Side-chain replacements in a minibinder directed at a plant ribosomal protein uL6 domain

The binder covered a largely hydrophobic patch of β-strand surface on its target, a large ribosomal subunit protein uL6 alpha-beta domain-containing protein from Magnoliopsida. Phenylalanine rings dominated this patch, and lysines supplied positive charge beside them.

Target sequence: MSIEAKYFRFLKIVGVGFKARAEAGGRMLFLKLGYSHEVELTVPPAVRVFCFKPNIVCCTGIHLQRVAQFAASVRSCKPPEVYKGKGILYLDEVVKKKPGKKSK

Starting minibinder, 87 residues: SVDERYARSFKMFLRQAVRAGNNKLLRTFLKIIPEVAEDWSAKNQKKLLKLLRKYYKKFKGRNKEIARKIKKQIKTVKRLYREKAAQ

This is the structural model for those sequences.
Amino acid sequence: MSIEAKYFRFLKIVGVGFKARAEAGGRMLFLKLGYSHEVELTVPPAVRVFCFKPNIVCCTGIHLQRVAQFAASVRSCKPPEVYKGKGILYLDEVVKKKPGKKSK
Amino acid sequence: SVDERYARSFKMFLRQAVRAGNNKLLRTFLKIIPEVAEDWSAKNQKKLLKLLRKYYKKFKGRNKEIARKIKKQIKTVKRLYREKAAQ
């Protein structure tokens, strides 16, 4: 049976200079997140990743739990911070930002 | 180029969602069009616009909700294209 991907999780990367690239036909994901090194993730066999722009990552596959688990591991690499909302978010995630100090 | 790969992958999944009759996935891809397409070249925005018009014709007699969402994104991509062409 030729099975197309049934499940998708979308991730958005927020931050100046932060970006992702998918390689090896969607079997490797590389993240620039402001660390001294690029974060390298091996994508499990039931999951594939694609980018639609440098800050939009799509995790796909036929197994919901595996897709969701991998997407969560990607987000955990740089969870969104509460002031500027920098980090990796699910596409429809709303970050509750704390107000910064006002300067008058 | 990297822009061509991004646009090609997005259109591939959009076609896949339509072919499979997966309207939930189709709505998700339609929703993200403004964000993903804004940085694409005018050439790739035009290609997306052609695909969206094809699907609008397909859905306007079959699913009013989907047709309305496609029409909304046709308007969005036309605006993005005009803005990029004006630079």
């Amino acid at each position: 049976m030729s099975i197309e991907a049934k499940y998708f999780r979308f991730l958005k990367i927020v931050g100046v200079g932060f970006k992702a690239r998918a390689e090896a036909g969607g079997r490797m994901l590389f993240l620039k997140l402001g660390y001294s090194h690029e974060v390298e993730l091996t994508v499990p066999p039931a999951v594939r990743v694609f980018c639609f722009k440098p800050n939009i990552v799509c995790c796909t596959g036929i197994h919901l739990q595996r897709v969701a688990q991998f997407a969560a591991s990607v987000r955990s690499c740089k969870p969104p911070e509460v002031y500027k909302g920098k980090g990796i978010l699910y596409l429809d995630e709303v970050v509750k930002k704390k107000p910064g100090k006002k300067s008058k | 180029s990297v822009d061509e790969r991004y646009a090609r992958s997005f259109k591939m999944f959009l076609r896949q969602a339509v072919r499979a009759g997966n309207n939930k996935l189709l709505r998700t891809f339609l929703k993200i069009i403004p964000e993903v397409a804004e940085d694409w070249s005018a050439k790739n925005q035009k290609k997306l616009l052609k695909l969206l018009r094809k699907y609008y014709k397909k859905f306007k007699g079959r699913n009013k909700e989907i047709a309305r969402k496609i029409k909304k994104q046709i308007k969005t991509v036309k605006r993005l294209y005009r803005e990029k062409a004006a630079q």

The target's strands presented Phe8, Phe10, Phe50 and Phe52. The binder met them with Tyr6, Ser9, Phe10 and Phe13 from its first helix and Leu25, Thr28, Phe29 and Val36 from its second, while its Ile32 touched target Leu91 in a loop. Binder Glu35 formed a salt bridge with target Lys12, and binder Glu38 and Asp39 paired with target Lys53.

All complexes described here were computed models, and the binding outcomes were predicted from them rather than measured. Each mutant was compared with the parent sequence, meaning the best design up to that point.

1. T28Y ranked worse than the starting design and was set aside. Binder Thr28, in the second helix, had rested against target Phe10, whereas tyrosine only grazed that ring and target Asp92. The larger side chain apparently could not settle where the short, branched threonine had fitted.

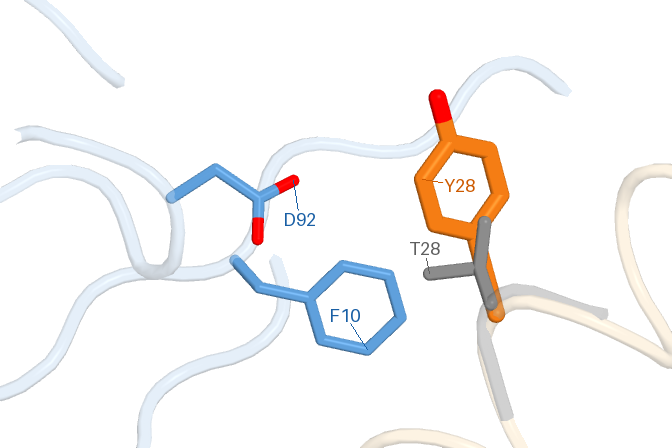
The T28Y replacement beside target Phe10 and Asp92, with the old side chain in gray, the new one in orange and target residues in blue. Throughout, dashed lines are the polar contacts of just the one model drawn; the text follows the consensus of the predictions, so the two can differ.

2. R19K was predicted to be harmless but brought no advantage, so the parent sequence was retained. Arg19, in the binder's first helix, had only brushed target Glu4. Lysine kept the positive charge without any lasting target contact, and binder Met12 came to lie against target Phe50. Position 19 seemed to contribute little to the interface.

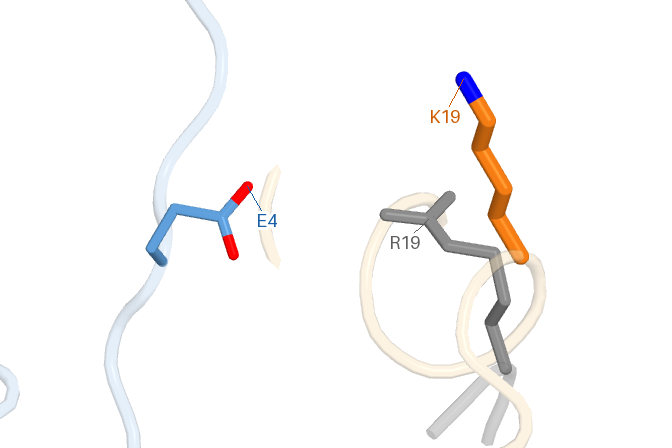
The R19K replacement, shown with target Glu4.

3. With Y6R, predicted binding was stronger, and this mutant became the parent sequence. Tyr6 of the first helix had lain along the target from Cys51 to Pro54. Arginine stayed against target Cys51 and Phe52 and added a hydrogen bond to the Cys51 backbone. Its long stem and hydrogen-donating tip suit a backbone carbonyl beside nonpolar groups, and the new bond plausibly outweighed the lost packing, including that of binder Ser9 against target Phe52.

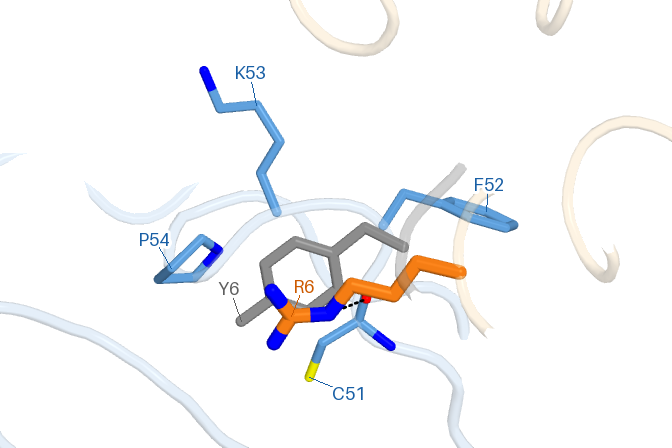
The Y6R replacement alongside target Cys51, Phe52, Lys53 and Pro54.

4. E38A left the ranking essentially unchanged and was not carried forward. Glu38, in the second helix, had formed a salt bridge with target Lys53, while alanine made no persistent contact. The bridge appeared dispensable, perhaps because binder Asp39 could pair with the same lysine.

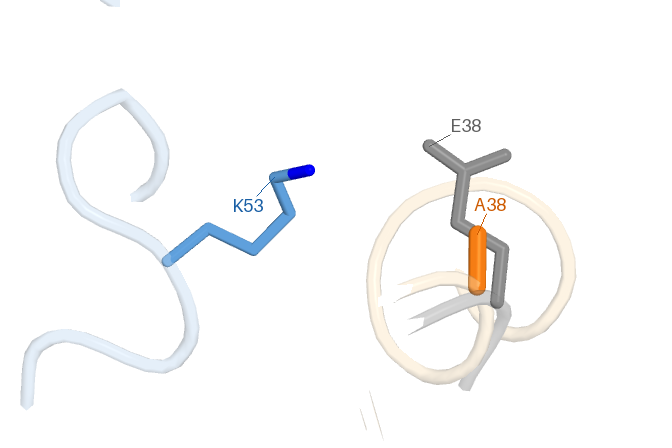
The E38A replacement, shown with target Lys53.

5. V36P was predicted to be very harmful, and valine was kept. Both residues touched target Phe52, but in the mutant the neighboring binder Glu35 lost a hydrogen bond to target Asn55. Proline lacks the amide hydrogen needed for helical hydrogen bonding, so it probably distorted this part of the second helix.

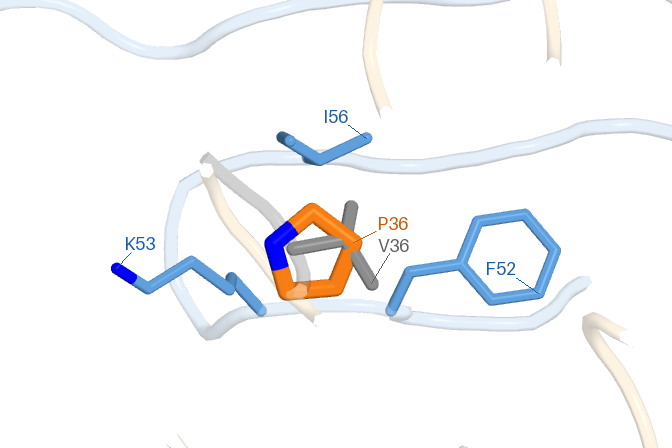
The V36P replacement near target Phe52, Lys53 and Ile56.

6. Predicted binding was weaker with F13R, which was discarded. Phe13 of the first helix had nestled among target Phe8, Phe50 and Phe52, and arginine kept contact with Phe50 and Phe52 but not Phe8. Placing a charge among these rings likely carried a cost in lost hydration, with no salt bridge to repay it.

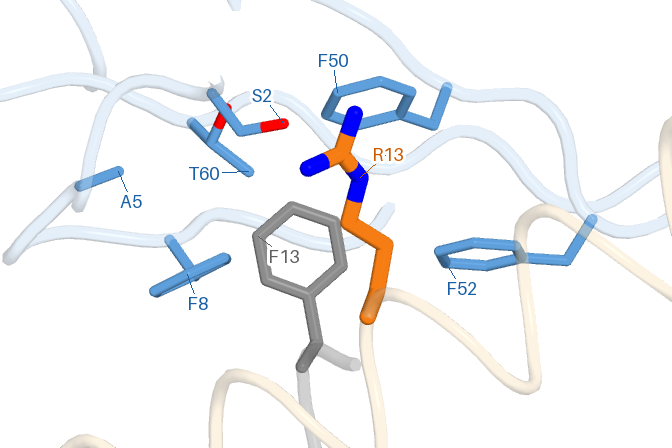
The F13R replacement among target residues including Phe8, Phe50, Phe52 and Thr60.

7. The E35W mutant ranked far worse and was not retained. From the second helix, Glu35 had made a salt bridge with target Lys12 and a hydrogen bond with target Asn55. Tryptophan lost both, although it preserved the backbone hydrogen bond to target Lys53 and lay against target Lys12, Ile56 and Leu91. Extra nonpolar contact seemed a poor substitute for the polar interactions of the carboxylate.

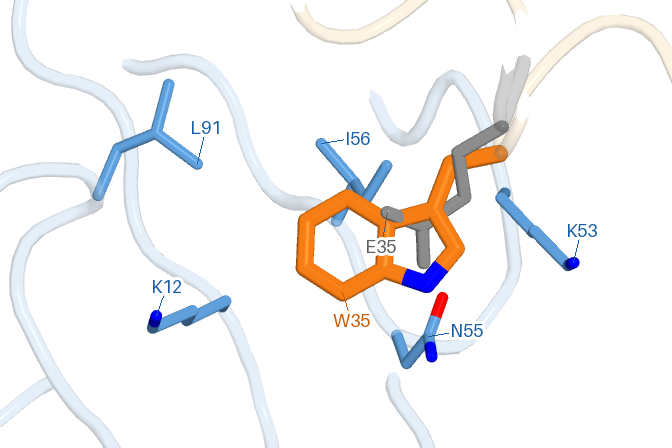
The E35W replacement with target Lys12, Lys53, Asn55, Ile56 and Leu91.

8. F10W made predicted binding much weaker, and the parent sequence stood. Binder Phe10, in the first helix, had leaned on target Phe52, and tryptophan did the same, so the contacts did not explain the decline. The larger indole may have fitted poorly between the binder's helices and the target.

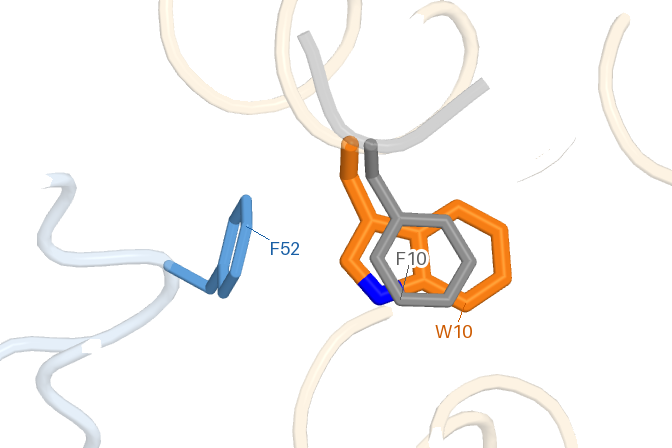
The binder's F10W replacement beside target Phe52.

9. T28F ranked far worse than the parent sequence, which kept its threonine. Phenylalanine still met target Phe10, leaving no lost contact to account for the result. Taken with the earlier tyrosine mutant, this suggested that an aromatic ring was too bulky for this position on the second helix.

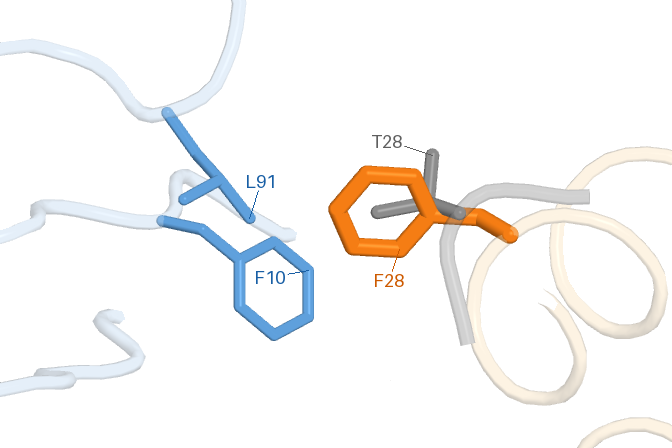
The T28F replacement near target Phe10 and Leu91.

10. F13L was predicted to be helpful and joined Y6R in the parent sequence. Leucine reached target Phe8, Phe50 and Phe52 just as phenylalanine had, and binder Ser9 and Met12 gained contact with target Phe50. A smaller side chain that remained hydrophobic, unlike arginine, may have let the first helix sit more snugly on the aromatic patch.

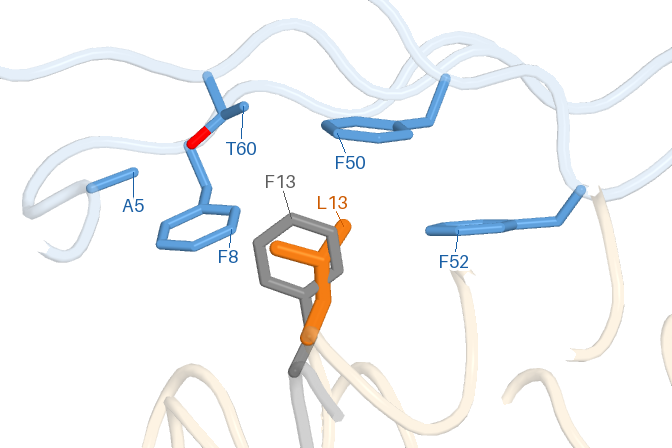
The F13L replacement among target Ala5, Phe8, Phe50, Phe52 and Thr60.

11. F10M ranked worse and was dropped. Methionine preserved the contact between binder position 10 and target Phe52. Elsewhere, target Phe8 gained contact with binder Lys24 but lost it with Leu13, and binder Glu38 lost its salt bridge to target Lys53. A flexible chain may have supported the arrangement of the helices less well than the rigid phenyl ring.

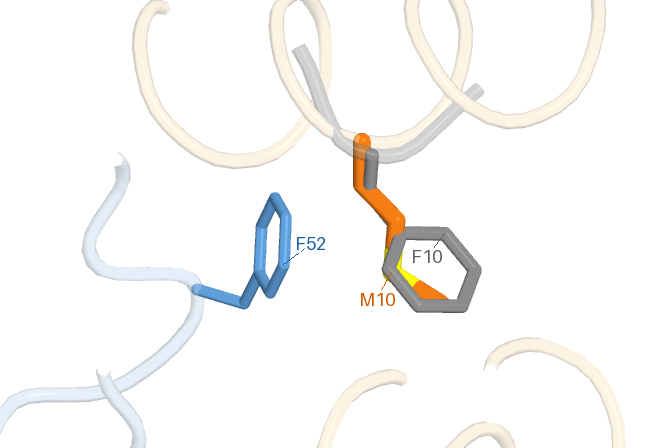
The binder's F10M replacement, shown with target Phe52.

12. I32W was predicted to be strongly harmful, so isoleucine remained. In the parent sequence, Ile32 of the second helix had sat against target Phe10 and Leu91. The mutant could not be placed reliably on the target, which left its contacts unknown. Crowding by the large indole was a plausible but unconfirmed cause.

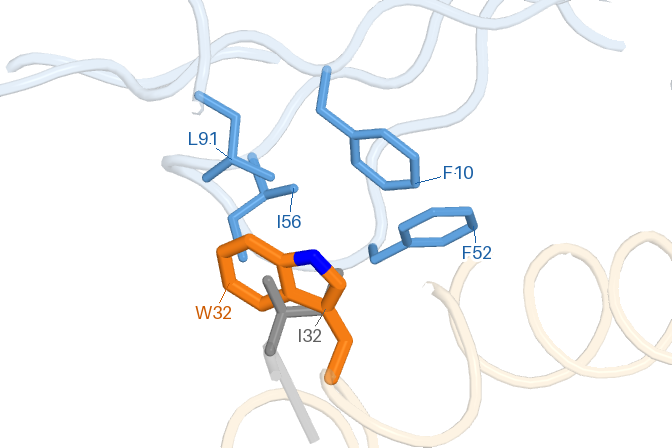
The I32W replacement with target Phe10, Phe52, Ile56 and Leu91.

13. Predicted binding was far weaker for L25R, and the replacement was not adopted. Leu25, in the second helix, had touched target Phe8 and Phe10. Arginine kept Phe8, left Phe10, and lay along target Lys6, hydrogen bonding to its backbone. Binder Arg6 and Ile32 also gained contact with target Phe52. These additions apparently could not offset a long, charged side chain beside the aromatic rings.

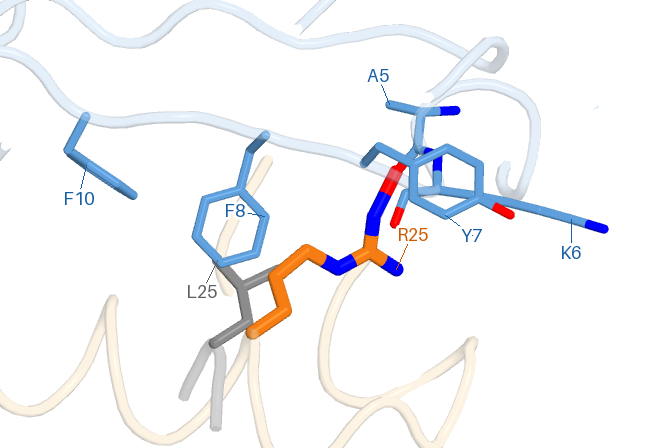
The L25R replacement near target residues including Lys6, Phe8 and Phe10.

14. The F10S mutant ranked far worse, leaving the parent sequence unchanged. Serine still touched target Phe52, as binder Phe10 had, but binder Leu13 came away from target Phe8 and Phe50. Exchanging the ring for a small polar group probably removed support for the adjacent turn of the first helix.

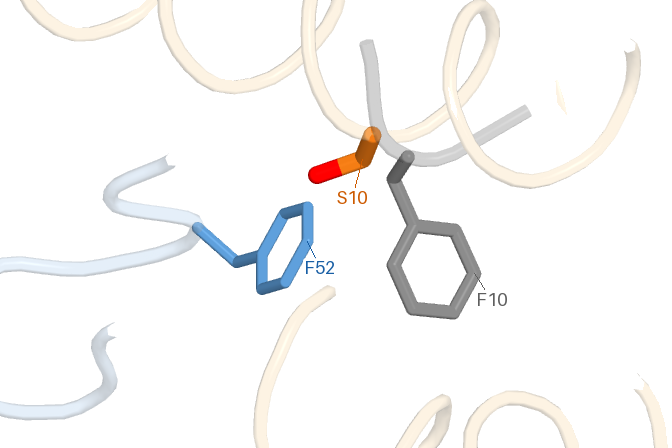
The binder's F10S replacement next to target Phe52.

15. R6A was predicted to be harmful, and arginine stayed. In the parent sequence, binder Arg6 had hydrogen bonded to the backbone of target Cys51 and rested against Cys51 and Pro54. Alanine touched only target Phe52, which binder Ile32 also came to meet. Since a methyl group cannot donate a hydrogen bond, the result supported the inference that this bond underlay the advantage of arginine.

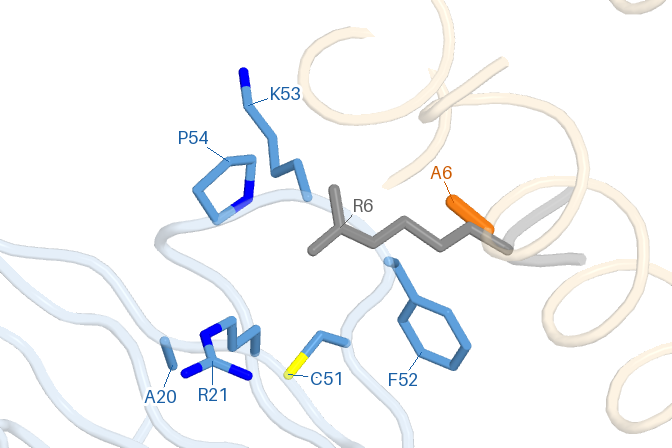
The R6A replacement alongside target residues including Cys51, Phe52, Lys53 and Pro54.

16. L25A ranked better and was added to the parent sequence. Alanine kept leucine's contact with target Phe8 but not with target Phe10, and binder Ile32 parted from target Leu91. In exchange, binder Gln16 settled against target Ala5 and hydrogen bonded to its backbone, while binder Arg6 reached target Lys53. Less bulk at position 25 may have allowed the target's N-terminal segment to approach the first helix.

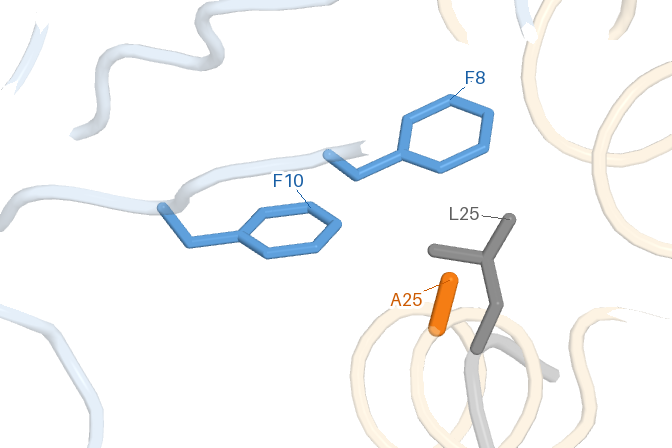
The L25A replacement beside target Phe8 and Phe10.

17. F10E gave weaker predicted binding and was not kept. Glutamate, like binder Phe10 before it, touched target Phe52. Binder Val36 gained contact with target Lys53, while binder Ile32 lost contact with target Phe10. A carboxylate was presumably a poor partner for the nonpolar ring of Phe52, and it lacked the shape of the phenyl group it replaced.

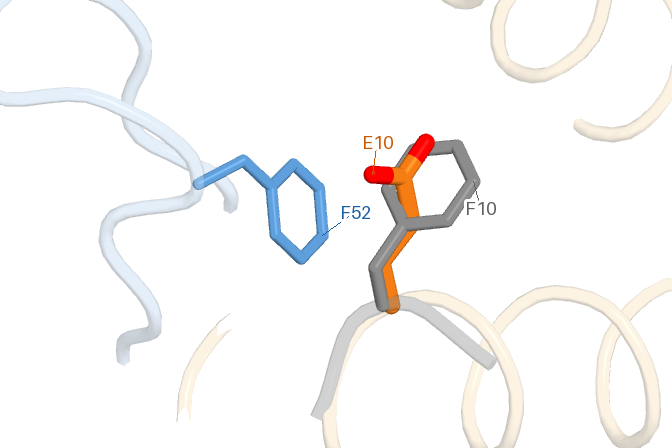
The binder's F10E replacement, shown with target Phe52.

The best design overall was Y6R/F13L/L25A, which ranked far better than the starting design and had a confidently predicted interface.

Final sequence: SVDERRARSFKMLLRQAVRAGNNKALRTFLKIIPEVAEDWSAKNQKKLLKLLRKYYKKFKGRNKEIARKIKKQIKTVKRLYREKAAQ

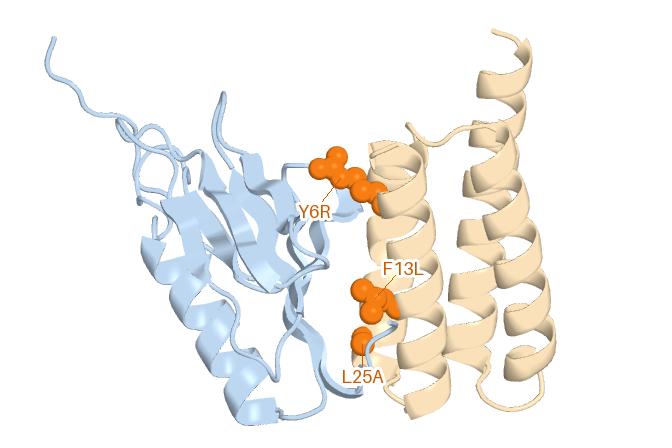
The whole final complex, with the target in pale blue, the binder in pale orange and the side chains of Y6R/F13L/L25A as orange spheres.

Taken together, the predictions favored a binder that covered target Phe8, Phe10, Phe50 and Phe52 with uncharged, mostly hydrophobic side chains of closely matched size. Binder position 10 did best with phenylalanine, which outranked tryptophan, methionine, serine and glutamate even though all touched target Phe52. Smaller nonpolar residues were preferred at position 13, with leucine, and at position 25, with alanine. Binder Thr28, Ile32 and Val36 outranked the few alternatives tried, and Phe29 lay across the same patch but was never varied.

Around that core, the predictions favored particular polar partners: arginine at binder position 6 for the backbone of target Cys51, and glutamate at position 35 for target Lys12 and Asn55. In the final model, binder Gln16 and Asn22 also hydrogen bonded to the target's N-terminal backbone and Asp39 paired with target Lys53, although these positions were not tested. Binder positions 19 and 38 tolerated the replacements made there.

The predictions disfavored charged residues at binder positions 10, 13 and 25, aromatic rings at 28, tryptophan at 10, 32 and 35, and proline at 36 in the second helix. Added bulk was generally unrewarded on this surface, where predicted binding was strongest with a compact nonpolar face bordered by well-placed hydrogen bonds and salt bridges.